# Fitting a minibinder to a DUF4926 domain

The surface covered by this 77-residue minibinder was a set of β-strands, mostly hydrophobic but interrupted by glutamates, together with a neighbouring loop and the C-terminal tail. It belonged to a DUF4926 domain-containing protein from an unclassified Pseudoxanthomonas. All structures and binding outcomes here were predicted from models of the interface, and none was measured.

Target sequence: MTLNMYDIVRVIAPIPSERVDASASRAKDVRVGDMGAIVMALAASEARTAYEVECVDPDGHTRWLATLFADEIERVAPVGAT

Starting binder: SEPYTVKFIKRISDDEVELEVNGKKEIAENIGEYVFGFEKFVIKVDGLSVIARVNKKKVYVLIIDKDGNVHAYILKQ

In silico complex, binder last:
């Protein structure tokens, strides 16, 4: 499954804290069930495509920014065009 | 849940952008944070958090509703 920029995804696997960008994040604990938006697609092998995913709080600040692999997330909503 | 209509109208200043959300013009304010070169602007309206990520070419908007549902939009500048 190909994920696109700004698709909304849910975390479906445990994520090591080492994947979290501590300088950009309020928290380092990514929980299964957390939702975020793809903010960058990384060049990776076909075996494991990686994405930068941002989970934001309602105030707009980053709760966590993390590198997640395609097999650790699932698309919840495609980005909409207006 | 329900689709929203969002448009980018213009950048007013370093601190403010004007959006149209569900047909109403709104001013979102810079929160002093960046993500991958995009500046973040936020407005809360009608129980929604509207978060715009803006650079020179593109605007990406997240809408978080009161139930925690998240919707994303790509807007033309």
């Amino acid at each position: 499954m190909t994920l696109n920029m700004y698709d909304i995804v849910r975390v479906i696997a445990p994520i090591p804290s080492e994947r979290v960008d501590a300088s950009a994040s309020r928290a380092k604990d990514v929980r299964v069930g957390d939702m975020g938006a793809i903010v960058m697609a990384l060049a990776a092998s076909e075996a494991r495509t990686a994405y930068e995913v941002e989970c934001v709080d309602p105030d707009g600040h980053t709760r966590w920014l993390a590198t997640l692999f395609a097999d650790e997330i699932e698309r919840v909503a495609p980005v909409g065009a207006t | 849940s329900e689709p929203y209509t969002v448009k980018f109208i213009k950048r007013i200043s370093d601190d403010e952008v004007e959006l149209e959300v569900n047909g109403k013009k709104e001013i979102a304010e810079n929160i002093g944070e960046y993500v991958f070169g995009f500046e973040k602007f936020v407005i809360k309206v009608d129980g929604l958090s509207v978060i715009a990520r803006v650079n020179k070419k593109k605007v990406y908007v997240l809408i978080i509703d009161k139930d925690g549902n998240v919707h994303a939009y790509i807007l033309k500048q």

The target's strands presented Y6, I8 and E54, along with a patch formed by V39, M40, E52 and L65. Its loop ran from D57 to T62, and its tail included V79 and G80. A script chose the binder mutations, and each mutant was built on and compared with the incumbent, the best design so far.

## The loop and the neighbouring strands

The first mutant, I31→E with L62→V, was predicted to weaken binding greatly. Binder I31 had rested against target G60 and H61, while binder L62 had grazed target I8, A37 and V56. The mutant could not be placed reliably on the target. A new carboxylate near target D59 may have been unfavourable, but its effect could not be separated from that of shortening the leucine.

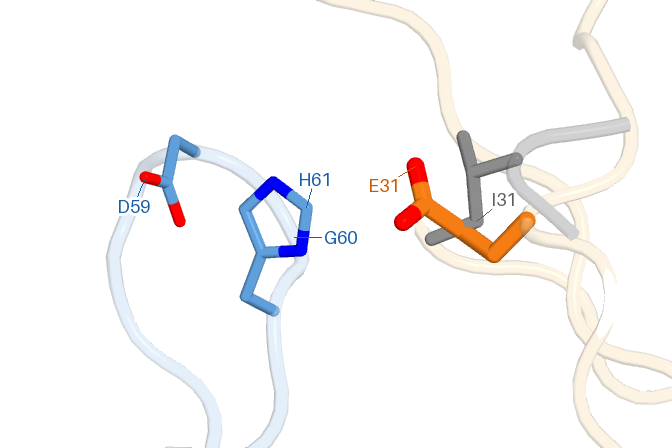
I31→E beside target D59, G60 and H61, with the old side chain in gray, the new one in orange and target residues in blue. Dashes in these pictures mark polar contacts in a single prediction; the text goes by what most predictions agree on, which may be fewer bonds.

Together, F36→P, Y60→M and V70→Q were expected to leave affinity about the same. Binder F36 had covered target V39, M40, E52 and L65, whereas proline only brushed L65. The methionine kept contact with target Y6, and the glutamine reached target M35 as well as I8. The F36 ring thus seemed more dispensable than its contacts suggested.

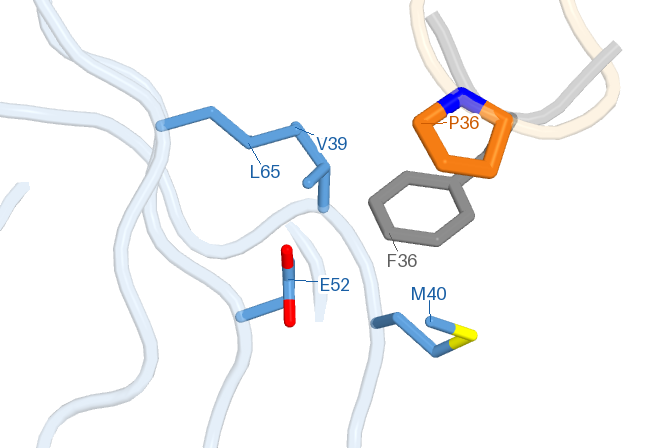
F36→P with target V39, M40, E52 and L65.

The combination of K44→M, R53→S and Y60→F was predicted to strengthen binding, and it became the incumbent. The methionine settled against target D59, which the lysine had hardly reached. The phenylalanine stayed on target Y6, now joined by binder I74. Serine gave up the arginine's packing on target Y6 and its salt bridge to target E54, so that bridge appeared unnecessary, although no single mutation could be credited with the gain.

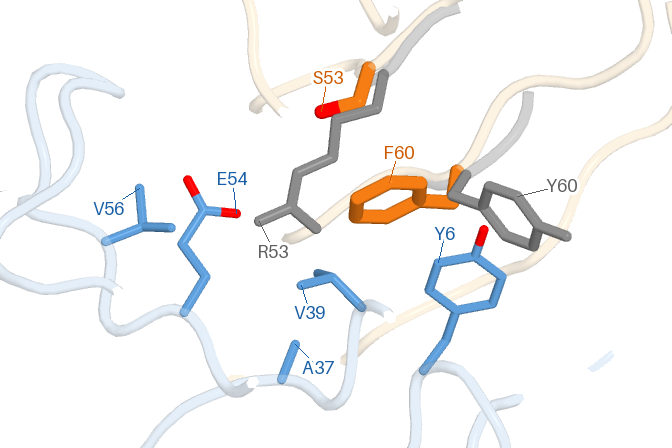
R53→S and Y60→F with target Y6, A37, V39, E54 and V56.

A mutant carrying I31→Q, V35→K and I64→Y was expected to reduce affinity sharply. In the incumbent, binder I31 lay on the target loop, binder V35 touched target E54, and binder I64 skimmed target V56, D57 and P58. No dependable bound arrangement emerged. Polarity at binder position 31 was again a suspect, as was a bulky tyrosine so near the loop.

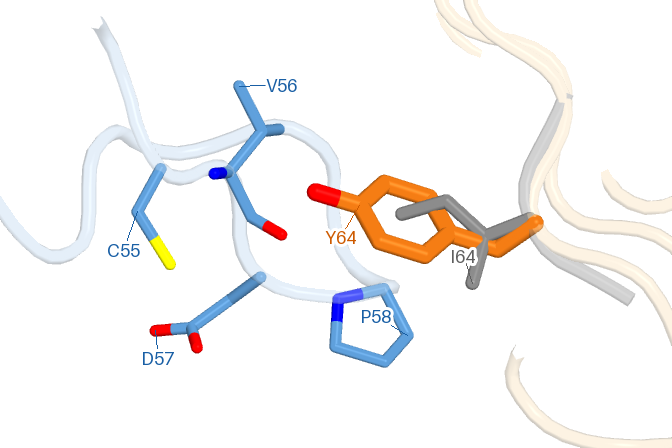
I64→Y, overlaid on the incumbent's pose, with target C55, V56, D57 and P58.

Pairing E33→D with V70→R made no appreciable difference to predicted binding. The shorter aspartate kept hydrogen bonding to target T62 but lost the glutamate's hold on target H61. The arginine lay against target I8 and M35 and donated a hydrogen bond to the backbone of target V56. Elsewhere, a backbone hydrogen bond between binder I74 and target G80 disappeared. Gains and losses may have cancelled.

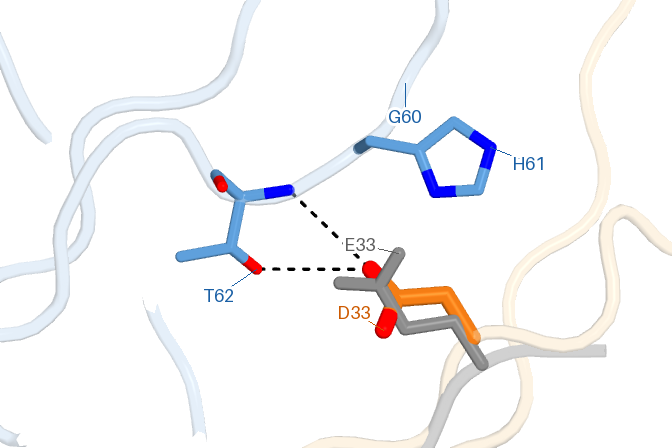
E33→D with target G60, H61 and T62.

With V35→K and F36→G, affinity was expected to hold steady. Glycine left the patch that the phenylalanine had covered, while the lysine formed salt bridges with target D21 and E52 and leaned on target L65, perhaps compensating. Since V35→K was tolerated here, I31→Q or I64→Y looked the likelier cause of the earlier setback.

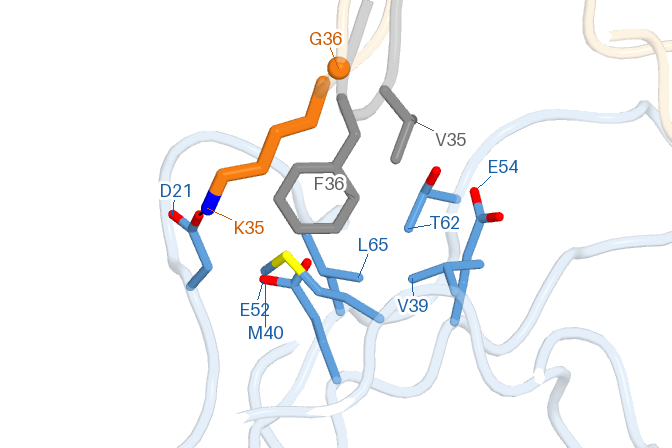
V35→K and F36→G with target D21, V39, M40, E52, E54, T62 and L65.

I51→A plus I64→Q was predicted to impair binding severely. Binder I51 had sat against target G60, where the absence of a side chain allows close packing on the backbone, and binder I64 had lightly touched the start of that loop. Removing hydrophobic bulk at both sites plausibly left the loop unsupported, but there was no trustworthy model of the complex to confirm it.

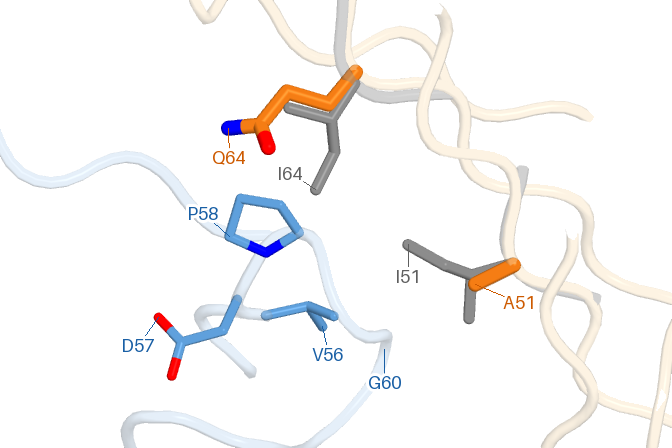
I64→Q and I51→A, overlaid on the incumbent's pose, with target V56, D57, P58 and G60.

## Around the target's E52 and E54

The next mutant, K40→A with K58→R, was expected to hurt binding badly. Binder K40 had linked a target strand to the loop through a salt bridge with E54 and hydrogen bonds to T62 and the G60 backbone. Alanine made none of these, and the binder shifted on the target. The arginine's new hydrogen bond and packing with target Y6 apparently could not make up the difference.

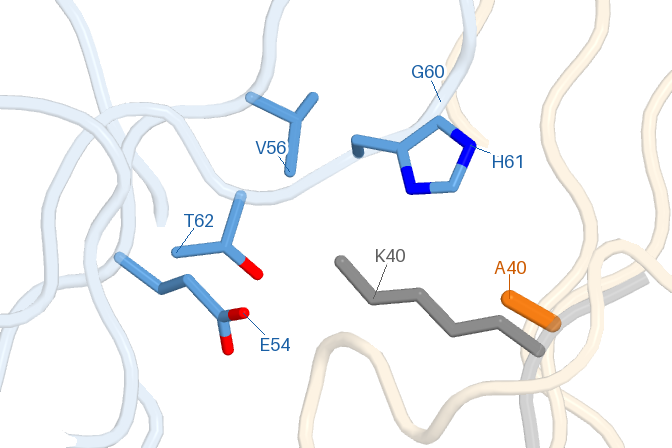
K40→A with target E54, V56, G60, H61 and T62.

Combining F36→E with K40→A was predicted to weaken binding greatly, and the binder's position became uncertain. Besides removing the lysine's polar network, this mutant put a carboxylate where the ring had touched target E52. Both mutations made the binder more negative opposite an acidic surface, a likely source of repulsion.

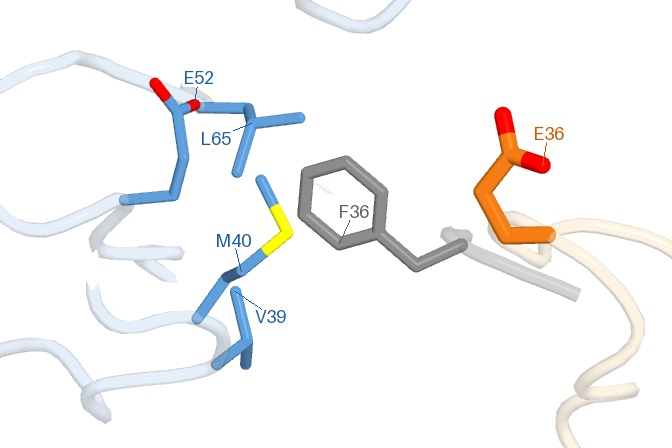
F36→E, overlaid on the incumbent's pose, with target V39, M40, E52 and L65.

F36→K, S53→E and H71→Y left expected affinity essentially unchanged. Neither the lysine nor the tyrosine held a lasting contact with the target, and the glutamate sat near the like charge of target E54. Binder Y34, V35 and V42 picked up packing on target T62, V39 and G60, respectively, which may have offset the missing ring.

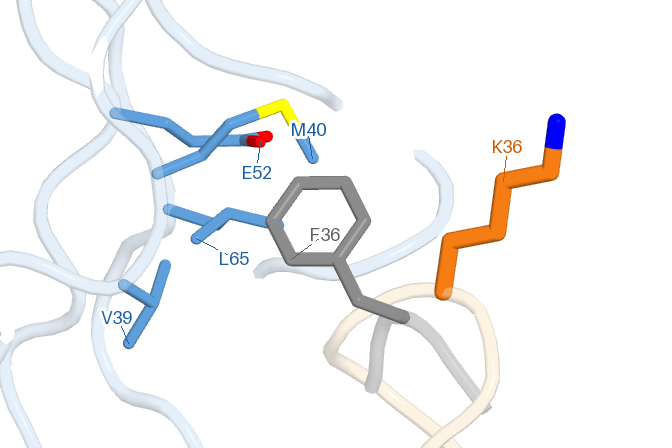
F36→K with target V39, M40, E52 and L65.

The trio K40→A, I51→R and F60→M was predicted to impair binding. The arginine took over the lysine's target partners, E54, T62 and the G60 backbone, and also lay against target V56. The methionine stayed on target Y6. The penalty was milder than in the other K40→A mutants, suggesting that a positive group supplied from the adjacent strand could partly stand in.

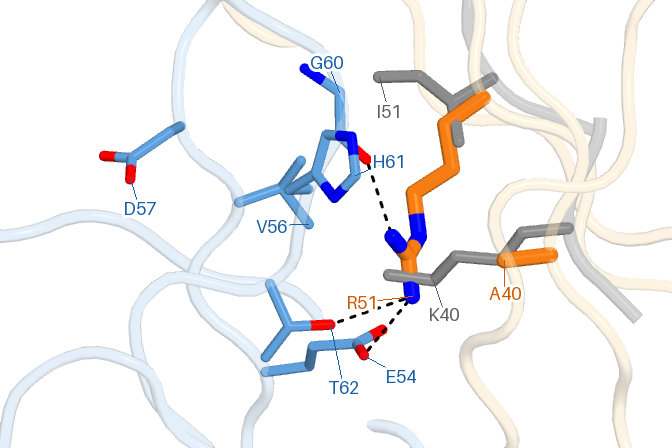
I51→R and K40→A with target E54, V56, D57, G60, H61 and T62.

## The target's Y6, between the loop and tail contacts

F36→K with A72→L was expected to reduce affinity steeply. This time the lysine lay across target V39 and M40 and formed a salt bridge with target E52. The leucine still touched target Y6 and I8, but binder Y73 and I74 lost their contacts with target G80. Because F36→K had been tolerated before, suspicion fell on the leucine, which may have been too large for a strand running so close to the target's tail.

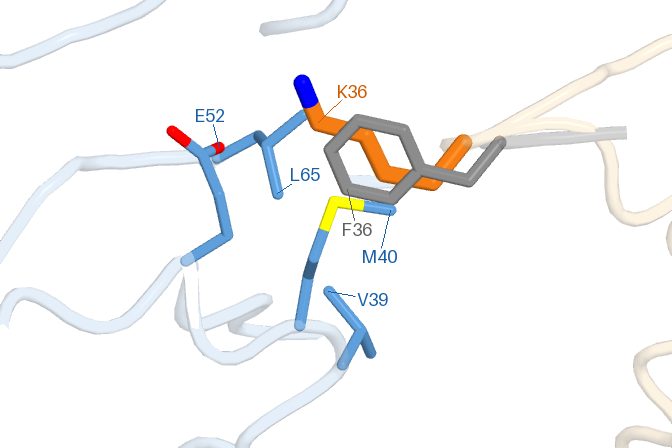
F36→K beside target V39, M40, E52 and L65.

I43→T with S53→E was predicted to improve binding, and both mutations were carried forward. Binder position 43 had no stable target contact before or after. Unlike serine, the glutamate packed against target Y6 and hydrogen bonded to it, despite the nearby charge of target E54. Binder I51 also gained contact with target V56, and binder L62 with target Y6. The same glutamate had not engaged Y6 in the earlier, neutral mutant, so any benefit seemed to depend on context.

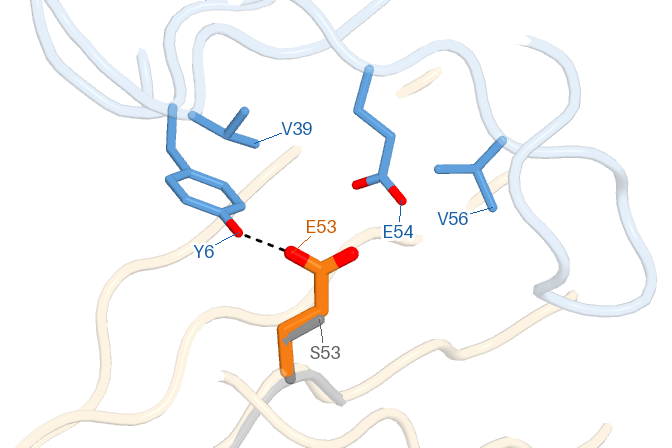
S53→E with target Y6, V39, E54 and V56.

Introducing I31→F and I51→L was expected to hurt binding. The phenylalanine still met target G60 and H61, and the leucine still met target V56 and G60, so their own contacts did not explain the result. Packing was lost elsewhere, on target D59, Y6 and T82, hinting that the shape of the isoleucines helped seat the binder.

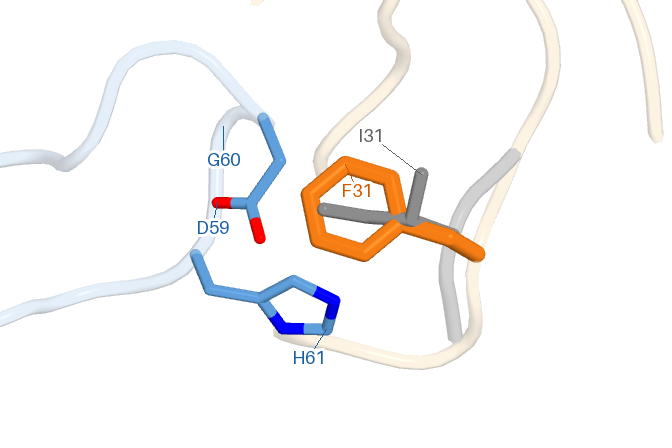
I31→F with target D59, G60 and H61.

For I31→H with A72→L, the prediction was much weaker binding, and no convincing complex formed in the model. Binder I31 had supported the target loop, while binder A72 had fitted against target Y6 and I8 and shared a backbone hydrogen bond with target G80. The result agreed with earlier suspicions about both positions without separating them.

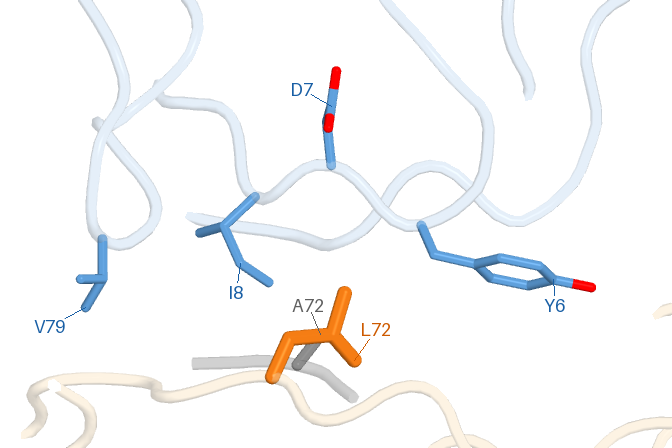
A72→L with target Y6, D7, I8 and V79.

M44→Y with F60→A was expected to enhance affinity, making this mutant the incumbent. Binder M44 no longer had a steady target contact by then, and the tyrosine only grazed target P58 and D59. Alanine still touched target Y6, and binder I74 regained its packing there as binder E53 lost its own. The smaller residue may have let its neighbours settle differently, but the contacts offered no clear explanation.

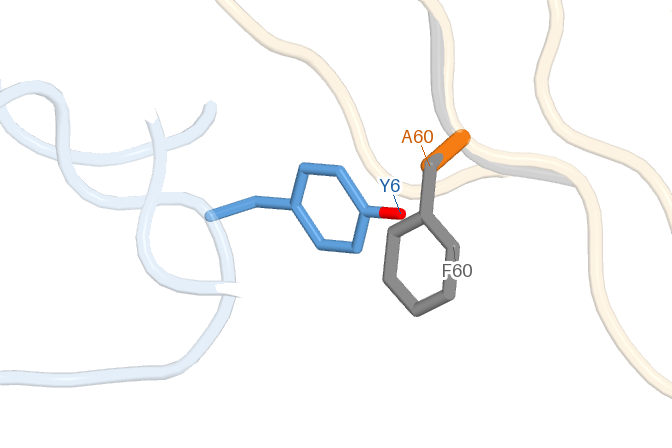
F60→A with target Y6.

E2→F with A60→Y was predicted neither to strengthen nor to weaken binding noticeably, so the incumbent stayed. The phenylalanine spread over target P78, V79 and G80, where the glutamate had scarcely reached G80. The tyrosine contacted target Y6, while binder I74 lost that contact and gained a backbone hydrogen bond to target T82. Covering more of the tail brought no net advantage in this pairing.

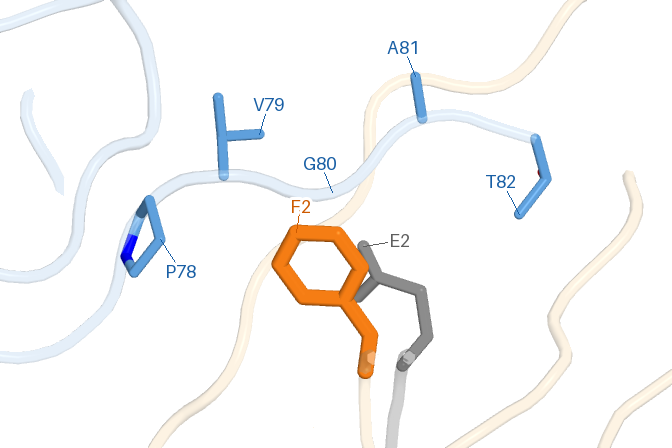
E2→F with target P78, V79, G80, A81 and T82.

## The whole interface

The best design carried I43→T, K44→Y, R53→E and Y60→A relative to the start. It was predicted to bind far better than the starting binder, with a confidently modelled interface.

Final binder: SEPYTVKFIKRISDDEVELEVNGKKEIAENIGEYVFGFEKFVTYVDGLSVIAEVNKKKVAVLIIDKDGNVHAYILKQ

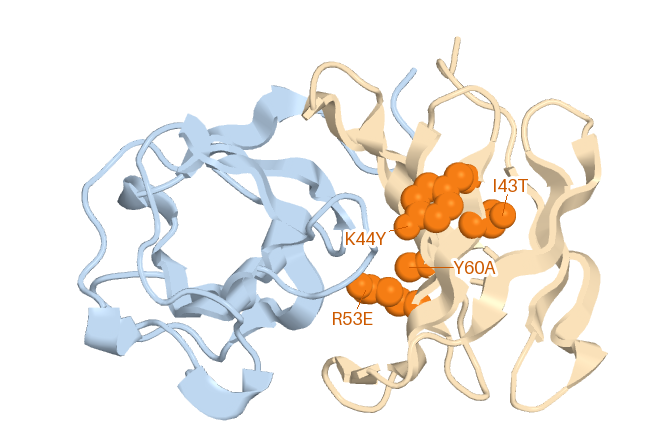
The final complex, with the target in pale blue, the binder in pale orange and side chains that differ from the start as orange spheres.

The predictions favoured a binder that held the target's loop with both charge and close packing. That meant lysine at binder position 40, linking target E54 to G60 and T62, and isoleucines at binder positions 31 and 51 against the loop's glycine. They also favoured a small alanine at binder position 72, beside target Y6 and I8 and paired by its backbone with the tail. Every mutant that altered one of these positions fared worse, although each carried other mutations too.

There was more freedom elsewhere. Around target Y6, the preferred combination was a hydrogen-bonding glutamate at binder position 53 and alanine at 60, which arrived with threonine at 43 and tyrosine at 44, respectively. Binder positions 35, 36 and 70 each accepted very different side chains in at least some combinations.

The predictions argued against removing the positive charge at binder position 40, making 31 or 64 polar, reshaping 51, or enlarging 72. Extra contacts did not by themselves mean better predicted binding, and every gain came with the lysine, the isoleucines at 31 and 51, and the alanine at 72 intact.